Designing a Minibinder for Csm2

The target is the type III-A CRISPR-associated protein Csm2 from Thermotogaceae: MINLQEIKGLQKLSDWDVSKMIGFSENVAKGIISKRITITQIRRFHSHITKIWSRYSMNRSSYLKDSGRFKREILDEIIFVKAFLAYQTGRQEELKDLQDVLSEAIDKIKDHQDFEFFKKFYDSIIAYFKYYEQMPSEHYENLQKGGRGR

The starting binder has 73 residues: QTAIEKALEIIDELMKNNGFSEEAREKLLKLFKKVFEEGEESDDDDEFEKKLFALRDYVLNGGDVDEFIKLFQ

The two are predicted to dock like this:
């Protein structure tokens, strides 16, 4: 289903063509839906990623000036999310493809540009997941998604 | 092999890259393993994450490993 080689072949995550990244993230989200992964299963690691991003964005200028601080406070924390994901896959095997995708992407984060790209990739996956999650449960006459201008 | 073993391998590599000695890593991996195993047996995901991220904070911020381990006994 997911072609991990597209990520594995990168030297740095931010080298990835944006159009290809967006298309890849859509395929990841379709896989999440097809394996019936729920928002509850995602919520815990989602909150950890969001917390790391908030700290990074609030202190961005400092992290740009101090690569050691960036490594300790951002990179090493996102690597710990890899360990958390690996553990969760043992409890919920349906998460394996998602864990493999995120783990490979994290391995390509070398600097702040890569981390910012990772956040965009992650956000794209979540956005497509939320979009497709709503489609399988459409039981009313009106397609509200079209009416909202997205 | 197992999900816990895979998670511990990732954490061990993180500790190596942060300059932890082999002895310190062995002690900390035992604590991580205990927390993961307790998490598998418990429905209290909040307590599991509290313990896990306390260990993470120690690994990332450093300190005397023997003093830290006493806090978990």
């Amino acid at each position: 289903m997911i072609n991990l080689q597209e990520i594995k072949g990168l030297q740095k995550l931010s080298d990835w063509d944006v159009s290809k990244m967006i298309g890849f993230s859509e395929n990841v989200a379709k896989g999440i839906i097809s394996k019936r992964i729920t928002i509850t299963q995602i919520r815990r690691f989602h909150s950890h990623i969001t917390k790391i991003w908030s700290r990074y964005s609030m202190n961005r200028s400092s992290y740009l000036k101090d690569s050691g601080r960036f490594k300790r406070e951002i990179l090493d924390e996102i690597i710990f999310v890899k360990a958390f994901l690996a553990y969760q896959t043992g409890r919920q095997e349906e998460l394996k493809d998602l864990q493999d995708v995120l783990s490979e992407a994290i391995d390509k984060i070398k600097d702040h540009q890569d981390f910012e790209f990772f956040k965009k990739f992650y956000d794209s996956i979540i956005a497509y997941f939320k979009y497709y999650e709503q489609m399988p449960s459409e039981h009313y006459e009106n397609l509200q998604k079209g009416g909202r201008g997205r | 092999q197992t999900a816990i073993e895979k998670a511990l391998e990732i954490i061990d590599e993180l500790m190596k890259n942060n300059g932890f000695s082999e002895e310190a890593r062995e002690k900390l991996l035992k604590l991580f393993k205990k927390v993961f195993e307790e998490g598998e047996e418990s429905d209290d995901d909040d307590e599991f994450e509290k313990k896990l991220f306390a260990l993470r904070d120690y690994v990332l911020n450093g300190g005397d490993v023997d003093e830290f381990i006493k806090l978990f006994q």

The site is a helical surface where the target's aromatic F80, F84 and Y87 lie among charged residues, including R44, R72, E73, D76, E77 and R91. The binder meets it with helices 1, 2 and 3. All structures and binding effects here are computed predictions, not measurements.

Each trial makes one or more swaps in the template, the best binder so far, and is compared with it.

Trial 1. Q: What does L60→A do in helix 3? A: The variant is predicted to bind worse. The binder's L60 rests against the target's D76 and E77, whereas alanine only grazes the target's R72. Even charged residues offer carbon atoms to pack against, and alanine is probably too short to reach them. The template keeps leucine.

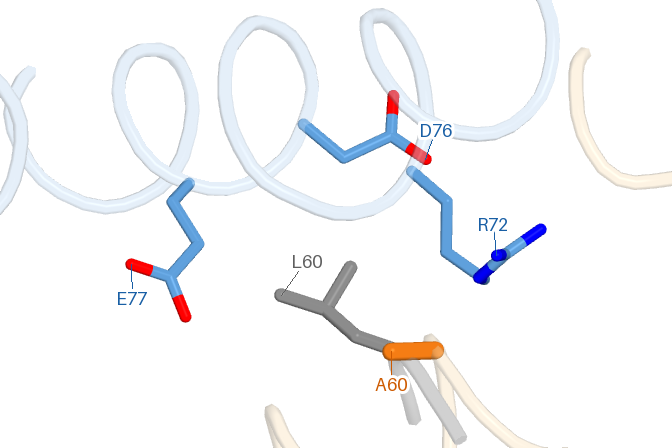
L60→A near the target's R72, D76 and E77, with the old side chain gray, the new one orange and target residues blue. Dashes in these pictures mark polar contacts in a single prediction; only those that persist from model to model count as bonds in the text.

Trial 2. Q: What happens with F48→Y and L60→G together in helix 3? A: This design is expected to be a far weaker binder. Tyrosine lies against the target's Y87 as phenylalanine does, but glycine gives up leucine's contacts with the target's D76 and E77. Glycine also tends to loosen helices, making it a plausible cause, though the swaps are not separated. Neither is kept.

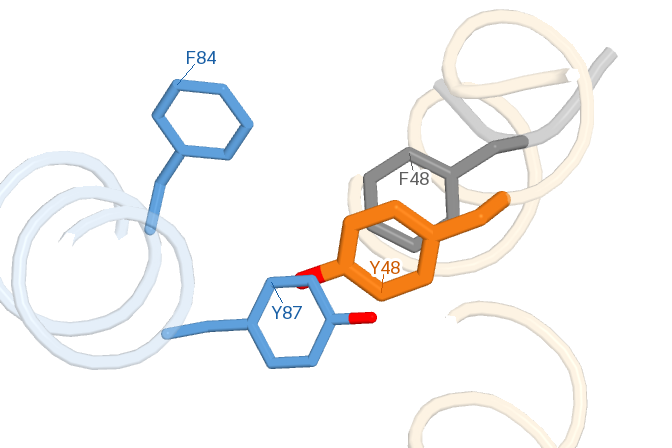
F48→Y beside the target's F84 and Y87.

Trial 3. Q: How does I10→W in helix 1 fare alongside D45→E in helix 3? A: Predicted binding is about the same. Tryptophan retains isoleucine's contact with the target's K82 but loses A83. The longer glutamate keeps aspartate's salt bridge to the target's R91, adds another to R44 and touches Y87. Gains and losses may cancel, and the template stands.

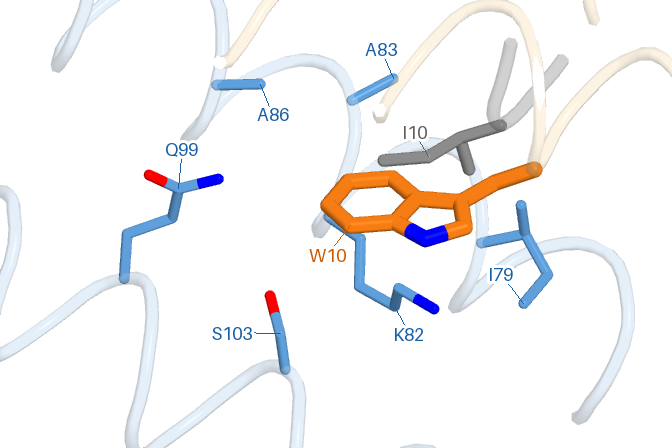
I10→W among the target's I79, K82, A83 and A86.

Trial 4. Q: What follows from F48→L? A: The binder is predicted to bind worse. Leucine still meets the target's Y87, but the binder's E49 loses contact with the target's F84, and its L52 with the target's F80. A broad, flat ring may support this aromatic patch better than a smaller, branched side chain. Phenylalanine stays.

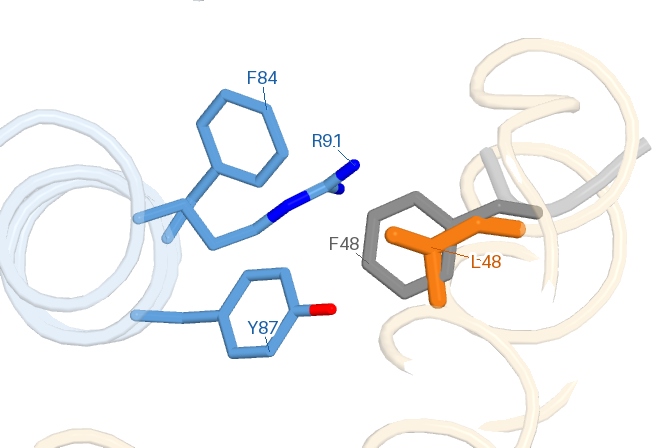
F48→L near the target's F84, Y87 and R91.

Trial 5. Q: What about N61→Y in helix 3? A: The result is expected to be a stronger binder. Asparagine has no lasting contact with the target, while tyrosine lies against the target's R72 and E73 and hydrogen-bonds to E77. A long ring tipped with a hydroxyl seems well suited to this charged edge, offering both packing surface and a polar partner. This design becomes the template.

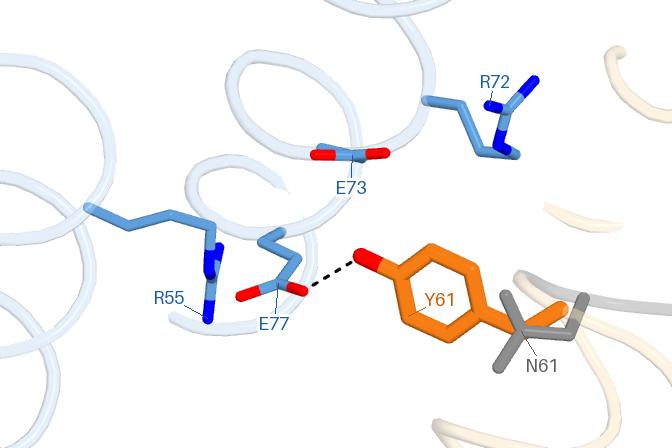
N61→Y near the target's R55, R72, E73 and E77.

Trial 6. Q: How do Q1→M in the opening loop and L14→Y in helix 1 turn out? A: The pair is predicted to bind far worse. Neither residue at binder position 1 engages the target steadily. Tyrosine keeps leucine's contacts with the target's D76, I79 and F80 and adds a hydrogen bond to D76, but the binder's N18 loses its own bond to that residue. Both swaps are dropped.

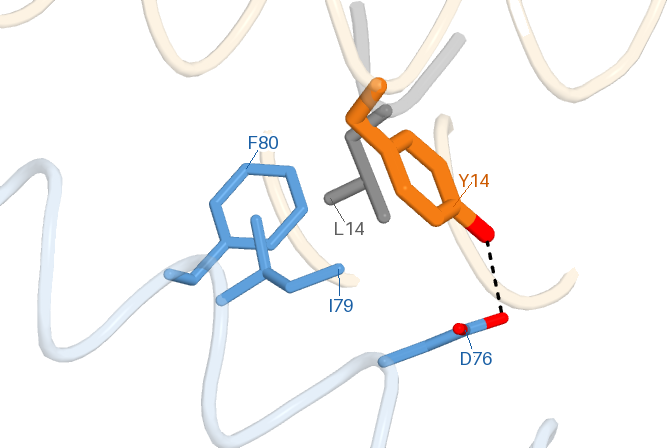
L14→Y against the target's D76, I79 and F80.

Trial 7. Q: And L14→Y by itself? A: Again, a far weaker binder is expected, so this swap needs no help from Q1→M to cause the setback. As before, tyrosine bonds to the target's D76 while the binder's N18 lets go, and the binder's E49 loses its hydrogen bond to the target's H48. The ring probably crowds a space that fits leucine, shifting the wider interface. The template is unchanged.

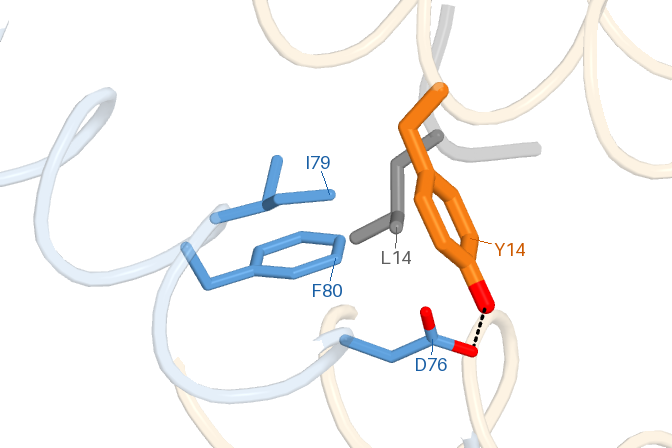
L14→Y alone, with the target's D76, I79 and F80.

Trial 8. Q: What is the effect of L60→I? A: Binding is predicted to stay about level. Isoleucine preserves leucine's packing against the target's D76 and E77 and also reaches R72. Set beside the alanine result, this suggests that nonpolar bulk matters here more than the exact branching. Leucine remains in the template.

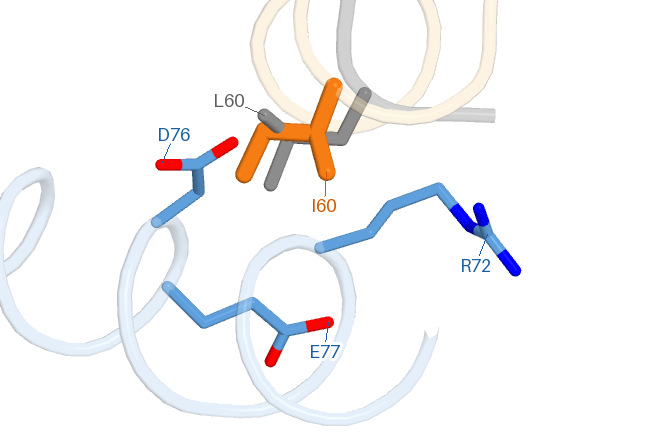
L60→I beside the target's R72, D76 and E77.

Trial 9. Q: What comes of L52→F in helix 3 with V65→Y in helix 4? A: This combination is predicted to bind better. Phenylalanine, like leucine, sits against the target's F80 and F84, and the binder's F48 and V59 now touch the target's F84 and F80, respectively. Binder position 65 has no stable target contact before or after. Fuller aromatic packing is a plausible explanation, but neither swap is tested alone. Both enter the template.

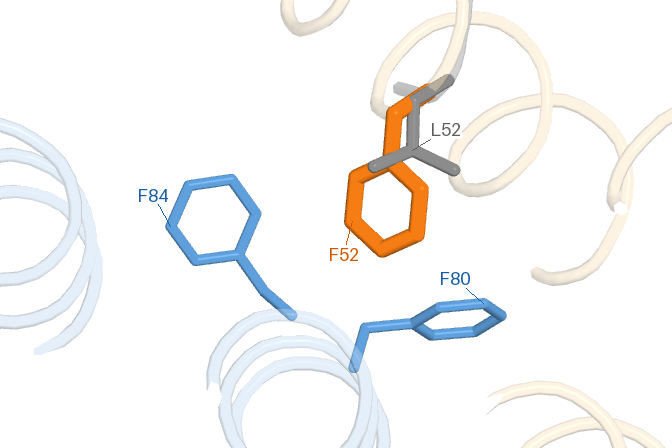
L52→F against the target's F80 and F84.

Trial 10. Q: What does F52→I do to this template? A: It is expected to make a weaker binder. Where phenylalanine packs against the target's F80 and F84, isoleucine merely brushes F80. The binder's E49, F53 and V59 also lose contacts with those rings. Isoleucine, branched close to the backbone, apparently lacks the reach of leucine or phenylalanine. The binder's F52 is retained.

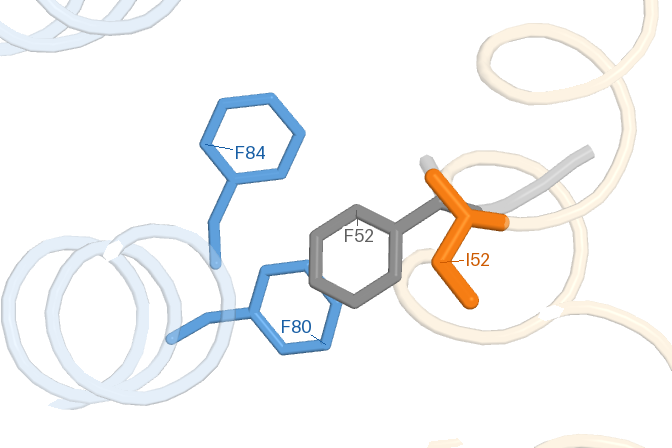
F52→I beside the target's F80 and F84.

Trial 11. Q: How does F36→A in helix 2 play out? A: The design is predicted to bind worse. Alanine keeps both the backbone hydrogen bond and the packing with the target's Y87, so the contacts do not explain the result. Perhaps the ring buries more surface or steadies the binder's own helices. The swap is discarded.

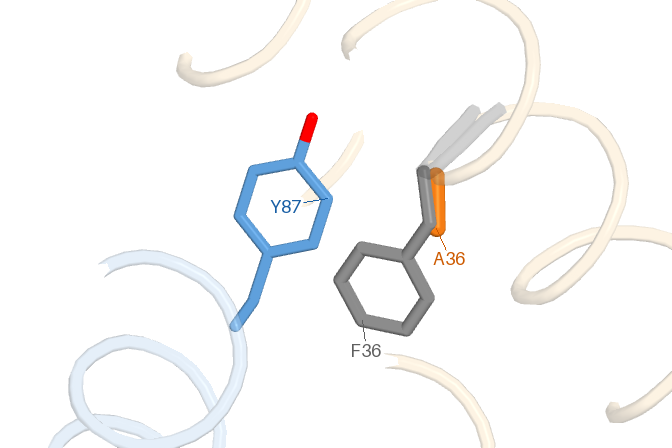
F36→A next to the target's Y87.

Trial 12. Q: What does L60→A do now that the template carries Y61, F52 and Y65? A: A weaker binder is expected, as in trial 1. Leucine here touches the target's F80 as well as D76 and E77, and alanine trades all three for a glancing contact with R72. The other swaps do not seem to make up for the missing bulk, so leucine stays.

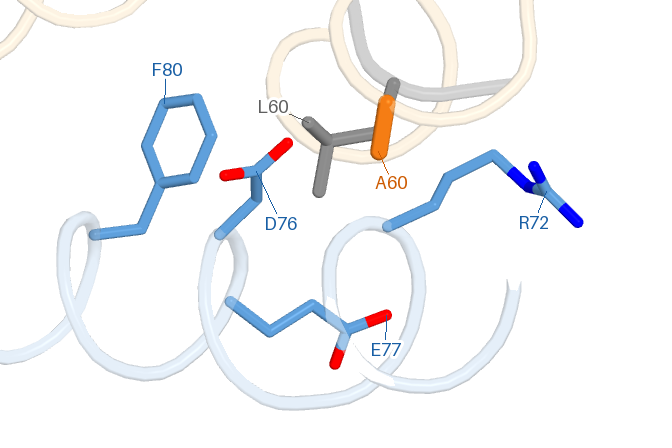
L60→A near the target's R72, D76, E77 and F80.

Trial 13. Q: What about D45→S with V59→Y, both in helix 3? A: Together they are predicted to bind worse. Aspartate packs against the target's R44 and forms a salt bridge with R91, while neutral serine only skims R44. Tyrosine meets the target's F80 as valine does, but the binder's Y61 stops packing against the target's E77. Lost charge, added bulk or both could be responsible. Neither swap is adopted.

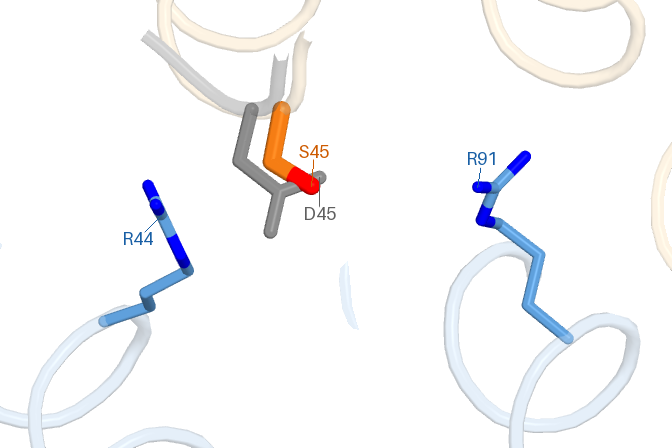
D45→S near the target's R44 and R91.

Trial 14. Q: How do V59→I and L60→I fare as a pair? A: Little change in binding is predicted. The binder's I59 keeps valine's contact with the target's F80. Its I60 keeps leucine's contacts with the target's D76, E77 and F80 and adds R72. These similar nonpolar side chains appear to do the same job, and the template holds.

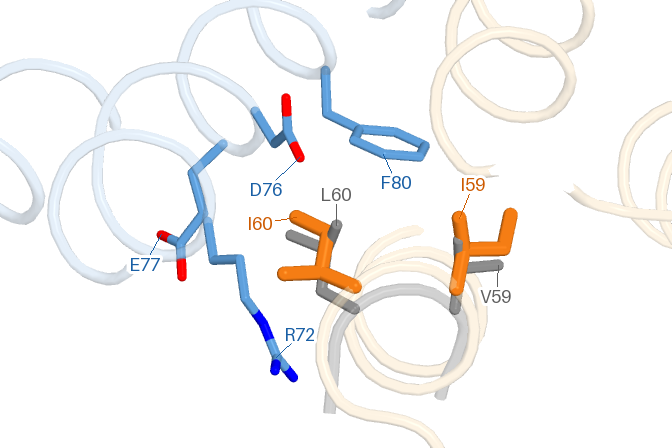
V59→I and L60→I with the target's R72, D76, E77 and F80.

Trial 15. Q: What follows from A3→G in helix 1? A: The variant is expected to bind about as well as the template. Alanine and glycine both make only faint contact with the target's A86, Y87 and G90, so the lost methyl group probably contributes little. The binder's E40 gains a contact with the target's R91, without clear benefit. Alanine stays.

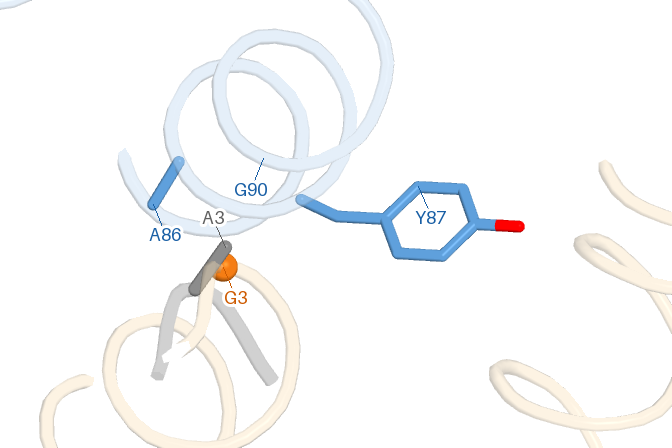
A3→G near the target's A86, Y87 and G90.

Trial 16. Q: What happens when K6→E in helix 1 joins G39→N in helix 2? A: Predicted binding is essentially unchanged. Lysine sits near the target's like-charged K96, whereas glutamate touches the target's A86 and hydrogen-bonds to Q99. Glycine hardly reaches the target's Y87 and R91, while asparagine bonds to both and packs against Y87. The contacts leave the tie unexplained, although exposed polar groups may simply trade bonds with water for bonds with protein. Neither swap is kept.

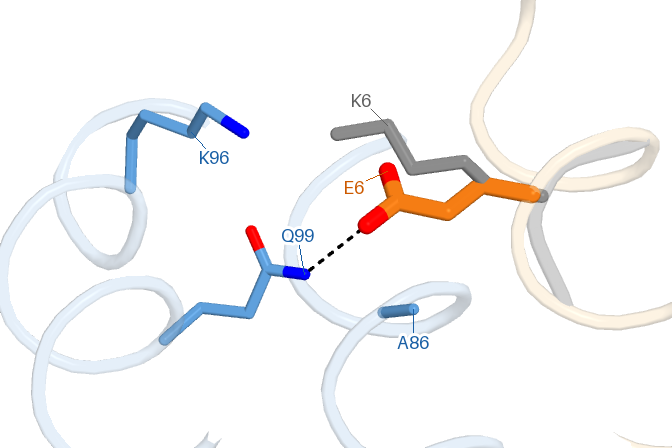
K6→E near the target's A86, K96 and Q99.

Trial 17. Q: And A3→G combined with K6→E? A: Binding is again predicted to be about the same. Glycine, like alanine, just skirts the target's A86, Y87 and G90. Glutamate removes the like-charge pairing with the target's K96 and contacts A86 and Q99. Since A3→G alone changes little, the charge reversal probably matters little too. The template remains.

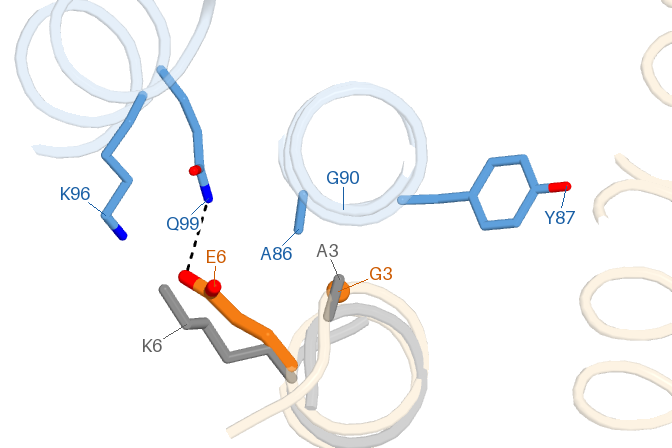
A3→G and K6→E with the target's A86, Y87, G90, K96 and Q99.

The best design overall comes from trial 9 and carries L52→F, N61→Y and V65→Y. It is predicted to bind far better than the start, with a confidently modelled interface.

Its sequence is: QTAIEKALEIIDELMKNNGFSEEAREKLLKLFKKVFEEGEESDDDDEFEKKFFALRDYVLYGGDYDEFIKLFQ

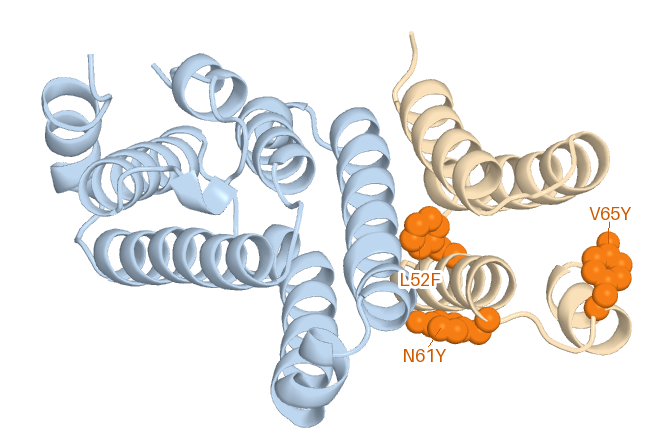
The whole final complex, with the target pale blue, the binder pale orange and side chains that differ from the start as orange spheres.

What does this target want from a binder? The predictions favor close nonpolar packing over the target's F80, F84 and Y87, with phenylalanine at binder positions 36, 48 and 52. Toward the target's acidic edge, they favor leucine at binder position 14, leucine or isoleucine at 60, and tyrosine at 61 to pack and hydrogen-bond. An acidic residue at binder position 45 appears to suit the target's R44 and R91, and valine or isoleucine serves at 59, though those swaps are tested only in pairs. The binder's Y65 has no established role of its own.

In the binder, the predictions argue against tyrosine at 14, alanine at 36 or 60, leucine at 48 and isoleucine at 52, and less certainly against glycine at 60. Extra polar contacts from binder positions 6 and 39 bring no clear predicted gain.